The starting design was a 125-residue nanobody (VHH) directed at a two-component system response regulator from the Bacteroidota/Chlorobiota group. The structures and binding outcomes reported here were all predicted by computation, and none came from an assay.

Target sequence: MKPGSRILIVDDNDDFRFMLATALQNHGYLVTEAADGEEALTKLKTTNNDMAIVDLDMPKLNGLALSKKVKDAAPDFPIIMVTGYAQFYSAAEILSVGVDAFLQKPVPMEKLLDVINRM

Starting nanobody: QVQLQESGGGLVQAGGSLRLSCAASGRTESIIAMGWFRQAPGKEREFVAAIIWVNGNTKYVDSVKGRFTISRDNSKNTVYLEMNSLKPEDTAVYYCGADTDLDFVYNSPESYNYWGQGTQVTVSS

The predicted pose of the binder on its target:
């Protein structure tokens, strides 16, 4: 994704989500924010987003379920999944969704920007 | 440990076809994805295609969509790259990579922790 692209961030941690949004904006991306999966689905319907970064560590809506729903409808829509608890997920769960990247937190900003640029 | 062996490279005229093979051996049960990358002289290794092992989902770089097909043989731990309508810009050493780590980016060489030796594909005009 080139600067000027719109990235949806889905994370229920307000501090982390604001920090990430600020960093991406400072690198020239437009940012749409959602605190949960229902808000994310609404934002995907009402705003043109070019990709998403989805936190799997959300207590109310499983980030895997969100990502699967999006990928079923739009297989080519890029999704980067992030988690601080990778050990609780199997490779079968993650990869069967069809995501483009799966990253363990903390993700250095330089690495995240490189991954975004590959999408 | 996983070992990868590519085969099927060669010299072909533009518009021609080749089929590359990559046979995996060793601890193949740990493989979660396999991919093809290519490297022309003086350039970095470039993503071509990947296949996700658990469900067979495929991914391609845009420049090869419709021309290249990645597939696997479930019984042989072998991945294929069928290359059709070859162009001179497809000339490169083609490398097979395997990812056994869950920290995964399908088109990043750094996500693949095992590599074959490479097979040369040369497309003459």
């Amino acid at each position: 994704m080139k600067p000027g692209s719109r990235i949806l961030i889905v994370d229920d941690n307000d501090d982390f989500r604001f920090m990430l949004a600020t960093a991406l904006q400072n690198h020239g991306y437009l940012v749409t924010e959602a605190a949960d999966g229902e808000e994310a689905l609404t934002k995907l319907k009402t705003t043109n987003n070019d990709m998403a970064i989805v936190d799997l560590d959300m207590p109310k809506l499983n980030g895997l379920a969100l990502s699967k729903k999006v990928k079923d409808a739009a297989p080519d829509f890029p999704i980067i999944m992030v988690t601080g608890y990778a050990q609780f997920y199997s490779a079968a769960e993650i990869l069967s969704v069809g995501v483009d990247a799966f990253l363990q937190k903390p993700v250095p900003m330089e690495k995240l920007l490189d991954v975004i640029n590959r999408m | 440990q996983v070992q990868l062996q590519e085969s099927g490279g060669g010299l072909v005229q533009a518009g021609g076809s080749l089929r590359l093979s990559c046979a995996a051996s060793g601890r193949t049960e740990s493989i979660i994805a396999m991919g093809w990358f290519r490297q022309a002289p003086g350039k970095e290794r470039e993503f071509v295609a990947a296949i996700i092992w658990v469900n067979g989902n495929t991914k391609y770089v845009d420049s090869v969509k419709g021309r290249f097909t990645i597939s696997r043989d479930n019984s042989k731990n072998t991945v294929y790259l069928e290359m059709n309508s070859l162009k001179p810009e497809d000339t490169a050493v083609y490398y097979c990579g395997a990812d056994t780590d869950l920290d995964f980016v399908y088109n990043s060489p750094e996500s693949y922790n095992y590599w074959g030796q490479g097979t040369q594909v040369t497309v003459s005009s």

Numbering runs sequentially along each chain and follows no antibody scheme. The binder's CDR3 lay along a target strand, with Phe104 and Tyr106 forming backbone hydrogen bonds to target Phe102 and Asp100, and the loop continued toward the helix bearing target Lys111, Val115 and Arg118. CDR1 and CDR2 covered a second helix around target Ala91 and Leu95. Each mutant was built on, and compared with, the best design so far, termed the template.

## Mutant 1: F104I

Binder Phe104 rested against target Leu95 while its backbone paired with the target strand. In the prediction, F104I looked like a large step backward. No reliable binding mode emerged. Isoleucine can make the same backbone bonds, so the loss probably reflected the size or flat shape of the ring.

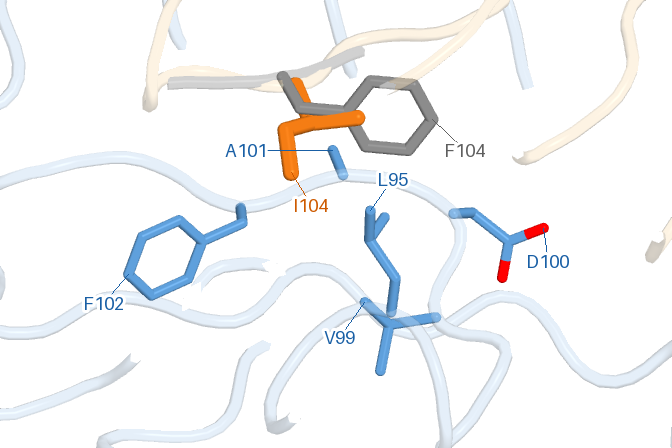
F104I beside target Leu95 and Phe102, with the old side chain in gray, the new one in orange and target residues in blue. Throughout, dashed lines are the polar contacts of just the one model drawn; a bond that most other predictions lack is treated as absent in the text.

## Mutant 2: D103N

Binder Asp103 formed a salt bridge with target Lys111. When D103N was introduced, predicted binding held steady, and the template was kept. The neutral amide hydrogen-bonded to the backbone of target Gln104, which may have offset the lost charge pair.

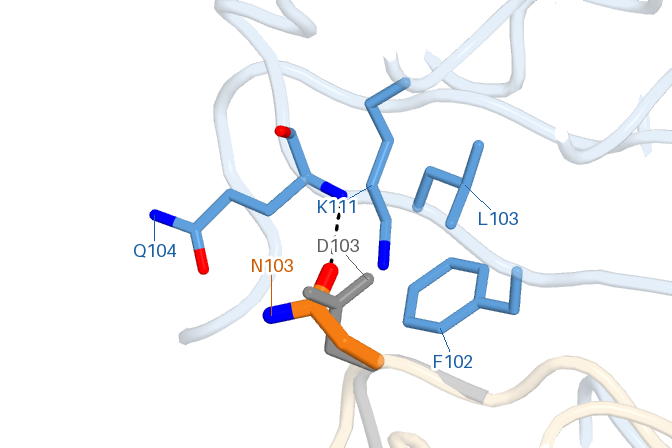
D103N near target Gln104 and Lys111.

## Mutant 3: N55S/D103Y/F104A

Binder Asn55 in CDR2 hydrogen-bonded to the backbone of target Ser96, while Asp103 and Phe104 engaged target Lys111 and Leu95. The modelled interaction of this mutant lost much of the template's strength. It could not be placed with confidence. Removing the Phe104 ring again was a plausible cause, although the other mutations may have contributed.

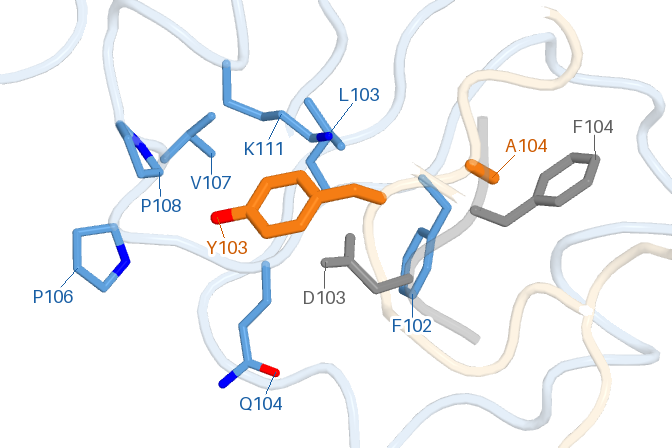
D103Y/F104A near target Phe102, Leu103, Gln104 and Lys111.

## Mutant 4: V105G

Binder Val105 sat against target Ala101 and Val115, between strand and helix. Swapping in V105G gave a far weaker predicted binder, with no dependable docking. Glycine presumably emptied this hydrophobic spot and loosened the paired backbone.

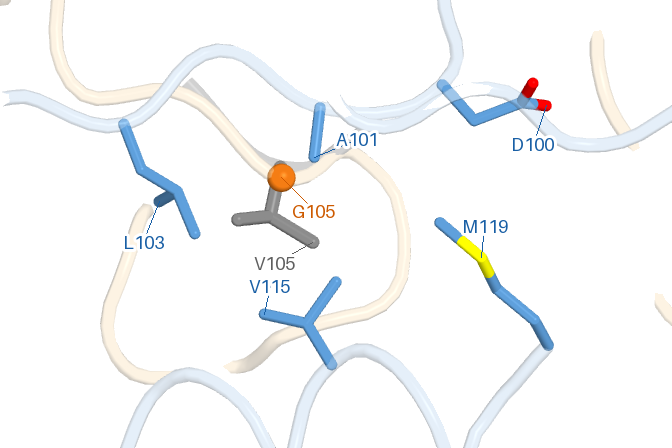
V105G near target Ala101 and Val115.

## Mutant 5: I32L/V105T/Y106L

Binder Ile32 in CDR1 touched target Ala91 and Leu95, Val105 met target Ala101 and Val115, and Tyr106 lay over target Asp100 and Met119. With these mutations, the target was expected to be held more weakly. Thr105 preserved valine's contacts, but Leu32 lost target Leu95, and Leu106 kept only its backbone bond. Binder Asn55 and Asn107 each lost a hydrogen bond. Reduced side-chain packing was a likely cause, though no mutation was isolated.

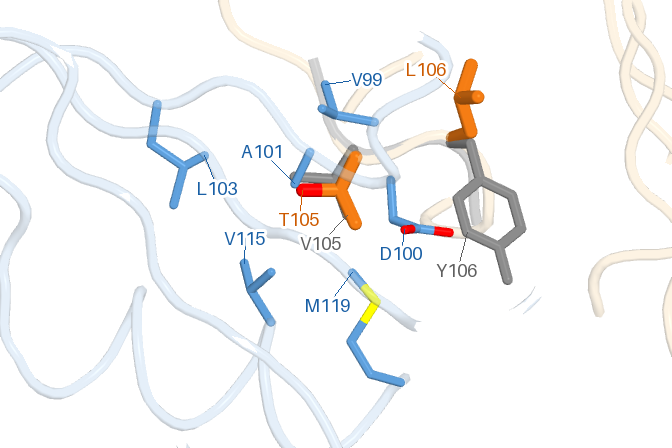
V105T/Y106L near target Asp100, Ala101, Val115 and Met119.

## Mutant 6: I32L/N55D/V105L

Binder Ile32 and Asn55 contacted the target helix spanning Ala91 to Ser96, and Val105 contacted target Ala101 and Val115. The computation suggested that these mutations made the binder much less potent, and it yielded no credible complex. Leucine may have crowded the Val105 site, or aspartate failed to donate a hydrogen bond to the target backbone, but these effects could not be separated.

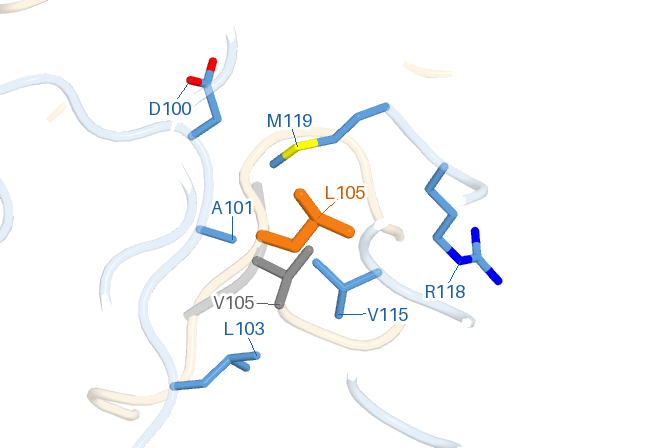
V105L near target Ala101, Leu103 and Val115.

## Mutant 7: P109D

Binder Pro109 only grazed target Arg118. In the model, P109D looked like a wash and was not carried forward. The aspartate made no lasting target contact, suggesting that an acid here was poorly placed to exploit the arginine.

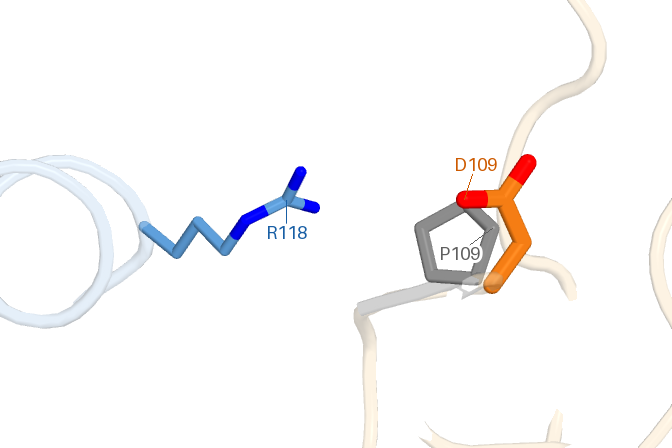
P109D near target Arg118.

## Mutant 8: D103N/Y106L/S108Y

Binder Asp103 paired with target Lys111, Tyr106 covered target Asp100 and Met119, and Ser108 leaned on target Arg118. When all three were replaced, predicted binding declined. Tyr108 added hydrogen bonds and packing around target Asp114 and Val115. However, Asn103 only brushed the strand, Leu106 lacked tyrosine's packing, and binder Asn107 lost part of its hold on target Arg118. The losses apparently outweighed the additions.

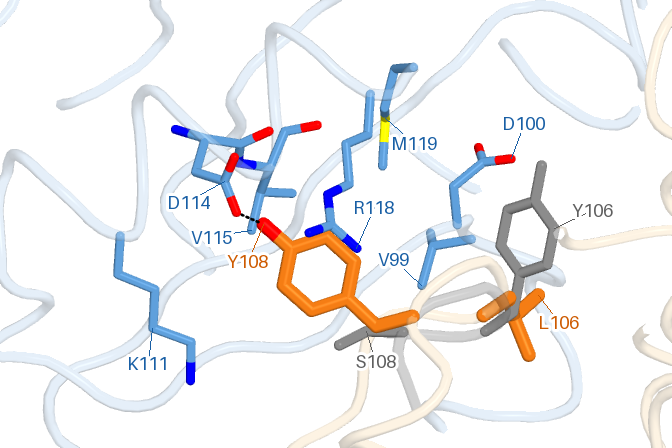
Y106L/S108Y near target Asp100, Asp114, Val115, Arg118 and Met119.

## Mutant 9: Y106L

Binder Tyr106, which lay against target Asp100 and Met119, was now mutated alone. The computed interaction lost strength against the template. Leucine retained the backbone bond but neither side-chain contact, and binder Asn55 and Asn107 lost interactions even as Phe104 gained packing. The ring thus seemed to steady the wider interface, and its removal could have accounted for mutants 5 and 8.

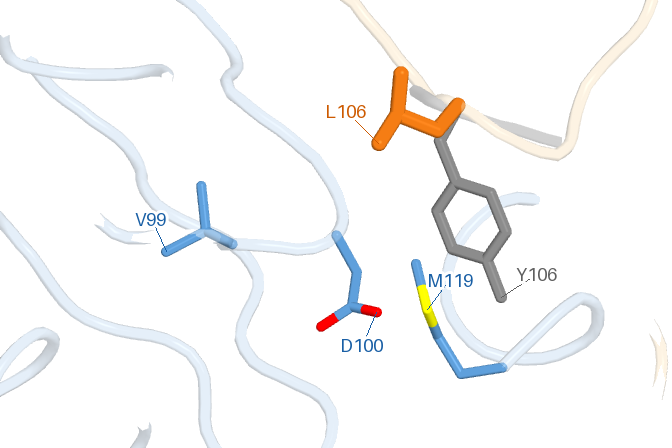
Y106L near target Asp100 and Met119.

## Mutant 10: N107Y

Binder Asn107 nestled against target Arg118 and hydrogen-bonded to it through both partners' backbones. With N107Y swapped in, the binder ended up much weaker in the prediction and had no well-defined placement. The bulky ring probably could not reproduce the close fit of the small amide.

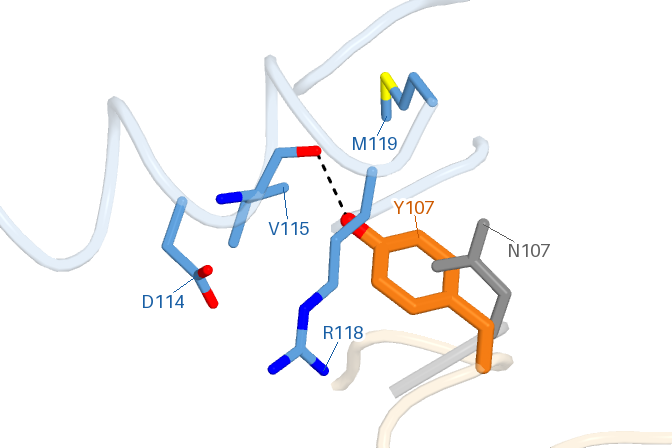
N107Y near target Val115, Arg118 and Met119.

## Mutant 11: D103E

Binder Asp103 reached the target through its salt bridge to Lys111. With D103E, the target was predicted to be held more tightly, and this mutant became the template. Glutamate kept the bridge, lay against target Leu103 and hydrogen-bonded to the backbone of target Gln104. The extra methylene apparently allowed it to combine what aspartate and asparagine had offered separately.

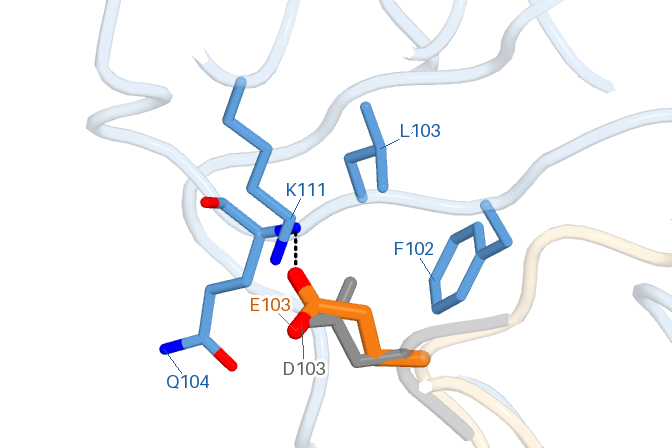
D103E near target Leu103, Gln104 and Lys111.

## Mutant 12: Y106Q

Binder Tyr106 still paired with the backbone of target Asp100 and covered that residue and Met119. Y106Q rendered the binder far less potent by computation, leaving its position on the target unresolved. Since leucine had also fallen short, the site probably required a broad ring, for which a flexible polar chain was the poorer substitute.

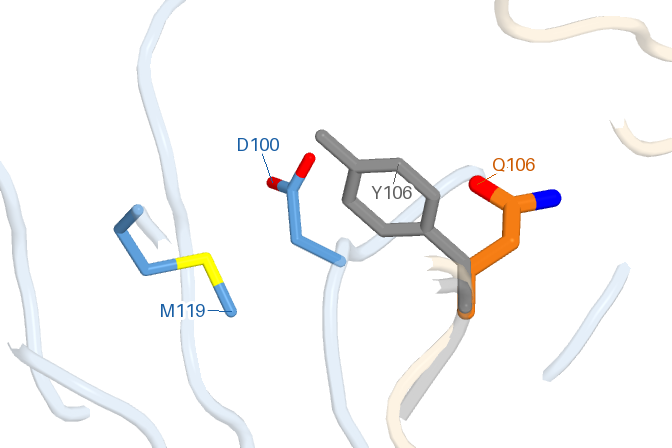
Y106Q near target Asp100 and Met119.

## Mutant 13: I52V/N57G/D101A

In the binder's CDR2, Ile52 touched target Leu95 and Asn57 skimmed target Gly98, while Asp101 in CDR3 had no persistent partner. This mutant looked like an improvement in the prediction, and all three mutations entered the template. Val52 still met target Leu95, whereas Gly57 and Ala101 made no stable contact. Binder Lys59 and Phe104 gained packing on target Asp100, but binder Leu102 lost its packing on target Ala91, Ile94 and Phe102. These shifts did not clearly explain the gain or single out a mutation.

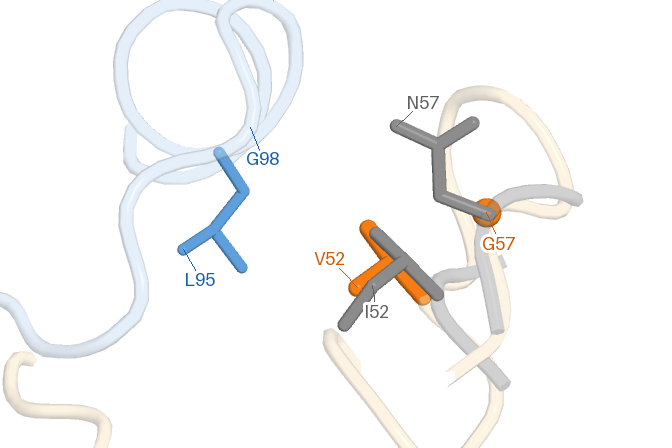
I52V/N57G near target Leu95 and Gly98.

## Mutant 14: L102F

Binder Leu102 was left with a backbone hydrogen bond to target Gln104. When L102F was introduced, predicted binding improved, and the mutant became the template. The bond persisted, and the ring settled among target Ala86, Tyr89, Ser90, Ala91, Ile94, Phe102 and Gln104. Binder Val54 also gained contact with target Leu95. Phenylalanine likely filled a largely hydrophobic pocket that leucine had left underoccupied.

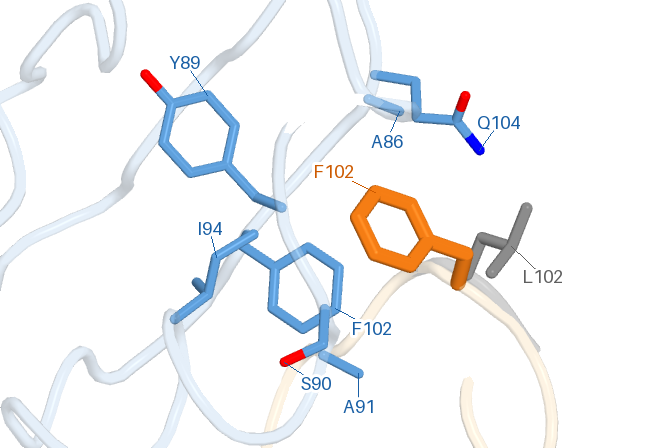
L102F among target Ala86, Tyr89, Ala91, Ile94 and Phe102.

## Mutant 15: N55R/E103K/N107Y

Binder Asn55, Glu103 and Asn107 made polar contacts with target Ser96, Lys111 and Arg118, respectively. The modelled interaction of this mutant fell far below the template's strength, and no trustworthy complex was obtained. N107Y alone had done the same to the starting design, and a lysine facing target Lys111 probably added repulsion. The role of N55R remained unknown.

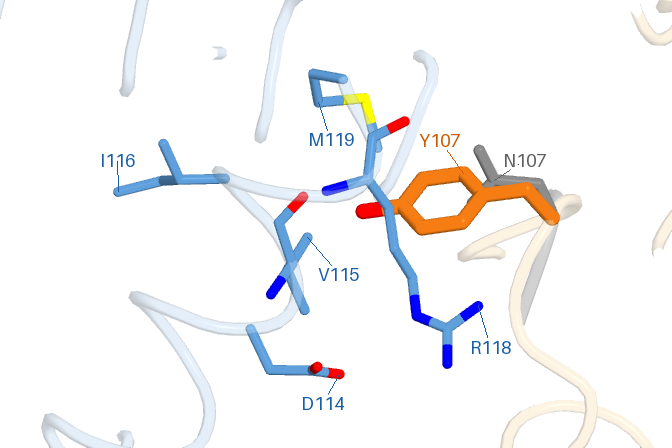
N107Y near target Val115, Arg118 and Met119, with the mutant laid onto the earlier design's pose.

## Mutant 16: K59W/F102G/S108D

Binder Lys59 formed a salt bridge with target Asp100 but lay near the like-charged target Lys71. Binder Phe102 filled its pocket, and Ser108 touched target Arg118. With these mutations swapped in, the binder was predicted to bind much like the template, which was retained. Gly102 kept only its backbone bond. Trp59 packed against and hydrogen-bonded to target Asp100 without the charge conflict. Asp108, although close to target Asp114, formed a salt bridge with target Arg118 as binder Glu110 lost its own. Gains at positions 59 or 108 may have compensated for the emptied pocket.

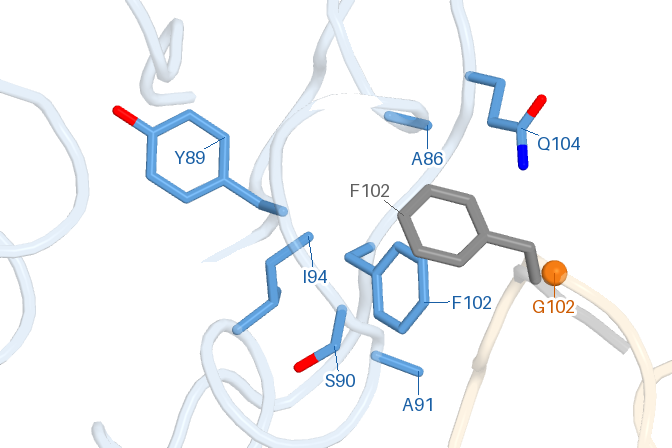
F102G among target Ala86, Tyr89, Ala91, Ile94 and Phe102.

## Mutant 17: E103I

Binder Glu103 contacted target Leu103, the backbone of Gln104 and the charge of Lys111. With E103I, the target was expected to be held far more weakly. Isoleucine lay against target Phe102 and Leu103 but made neither polar bond, and binder Ile32 and Phe102 lost some packing. As neutral asparagine had been tolerated earlier, the position seemed to need at least one polar interaction.

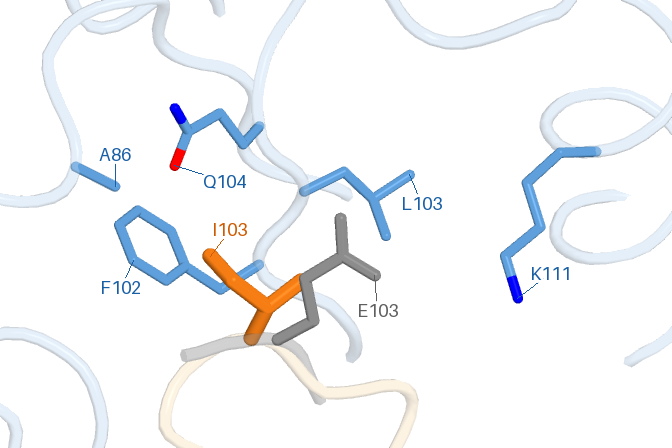
E103I near target Phe102, Leu103, Gln104 and Lys111.

## Final design and preferences of the target

The best design was mutant 14, carrying I52V/N57G/D101A/L102F/D103E. It was predicted to bind far better than the starting nanobody, through a confidently modelled interface.

Final nanobody: QVQLQESGGGLVQAGGSLRLSCAASGRTESIIAMGWFRQAPGKEREFVAAIVWVNGGTKYVDSVKGRFTISRDNSKNTVYLEMNSLKPEDTAVYYCGADTAFEFVYNSPESYNYWGQGTQVTVSS

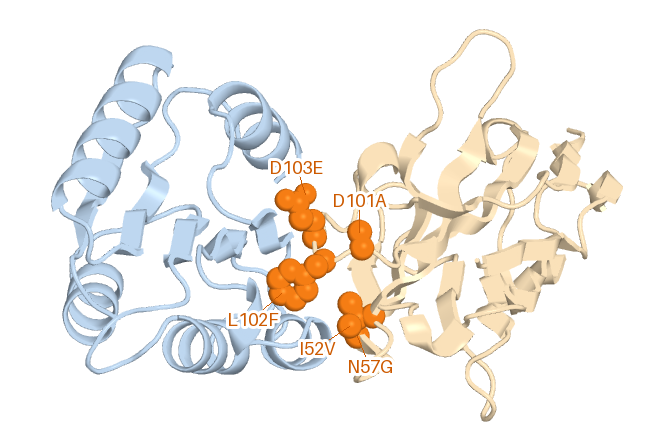
The final complex, with the target in pale blue, the binder in pale orange and side chains that differ from the start as orange spheres.

The predictions favored a CDR3 paired with the target strand and anchored by binder residues 103 to 107. Position 103 did best with glutamate, which reached both target Lys111 and the Gln104 backbone. Positions 104 and 106 favored aromatic rings, over target Leu95 and over target Asp100 and Met119. Position 105 suited a compact valine against target Ala101 and Val115, and position 107 a small amide beside target Arg118. Phenylalanine at binder position 102 improved on leucine, although it was dispensable when positions 59 and 108 also changed. Binder Ile32, Val52 and Val54 supplied hydrophobic cover around target Leu95, and position 109 was indifferent to an added acid.

The predictions disfavored loss of the ring at binder position 104 or 106, glycine at 105, tyrosine at 107 and isoleucine at 103. Lysine at 103, leucine at 32 or 105 and replacements of Asn55 occurred only in combinations that were predicted to bind more weakly, so the case against each was less certain.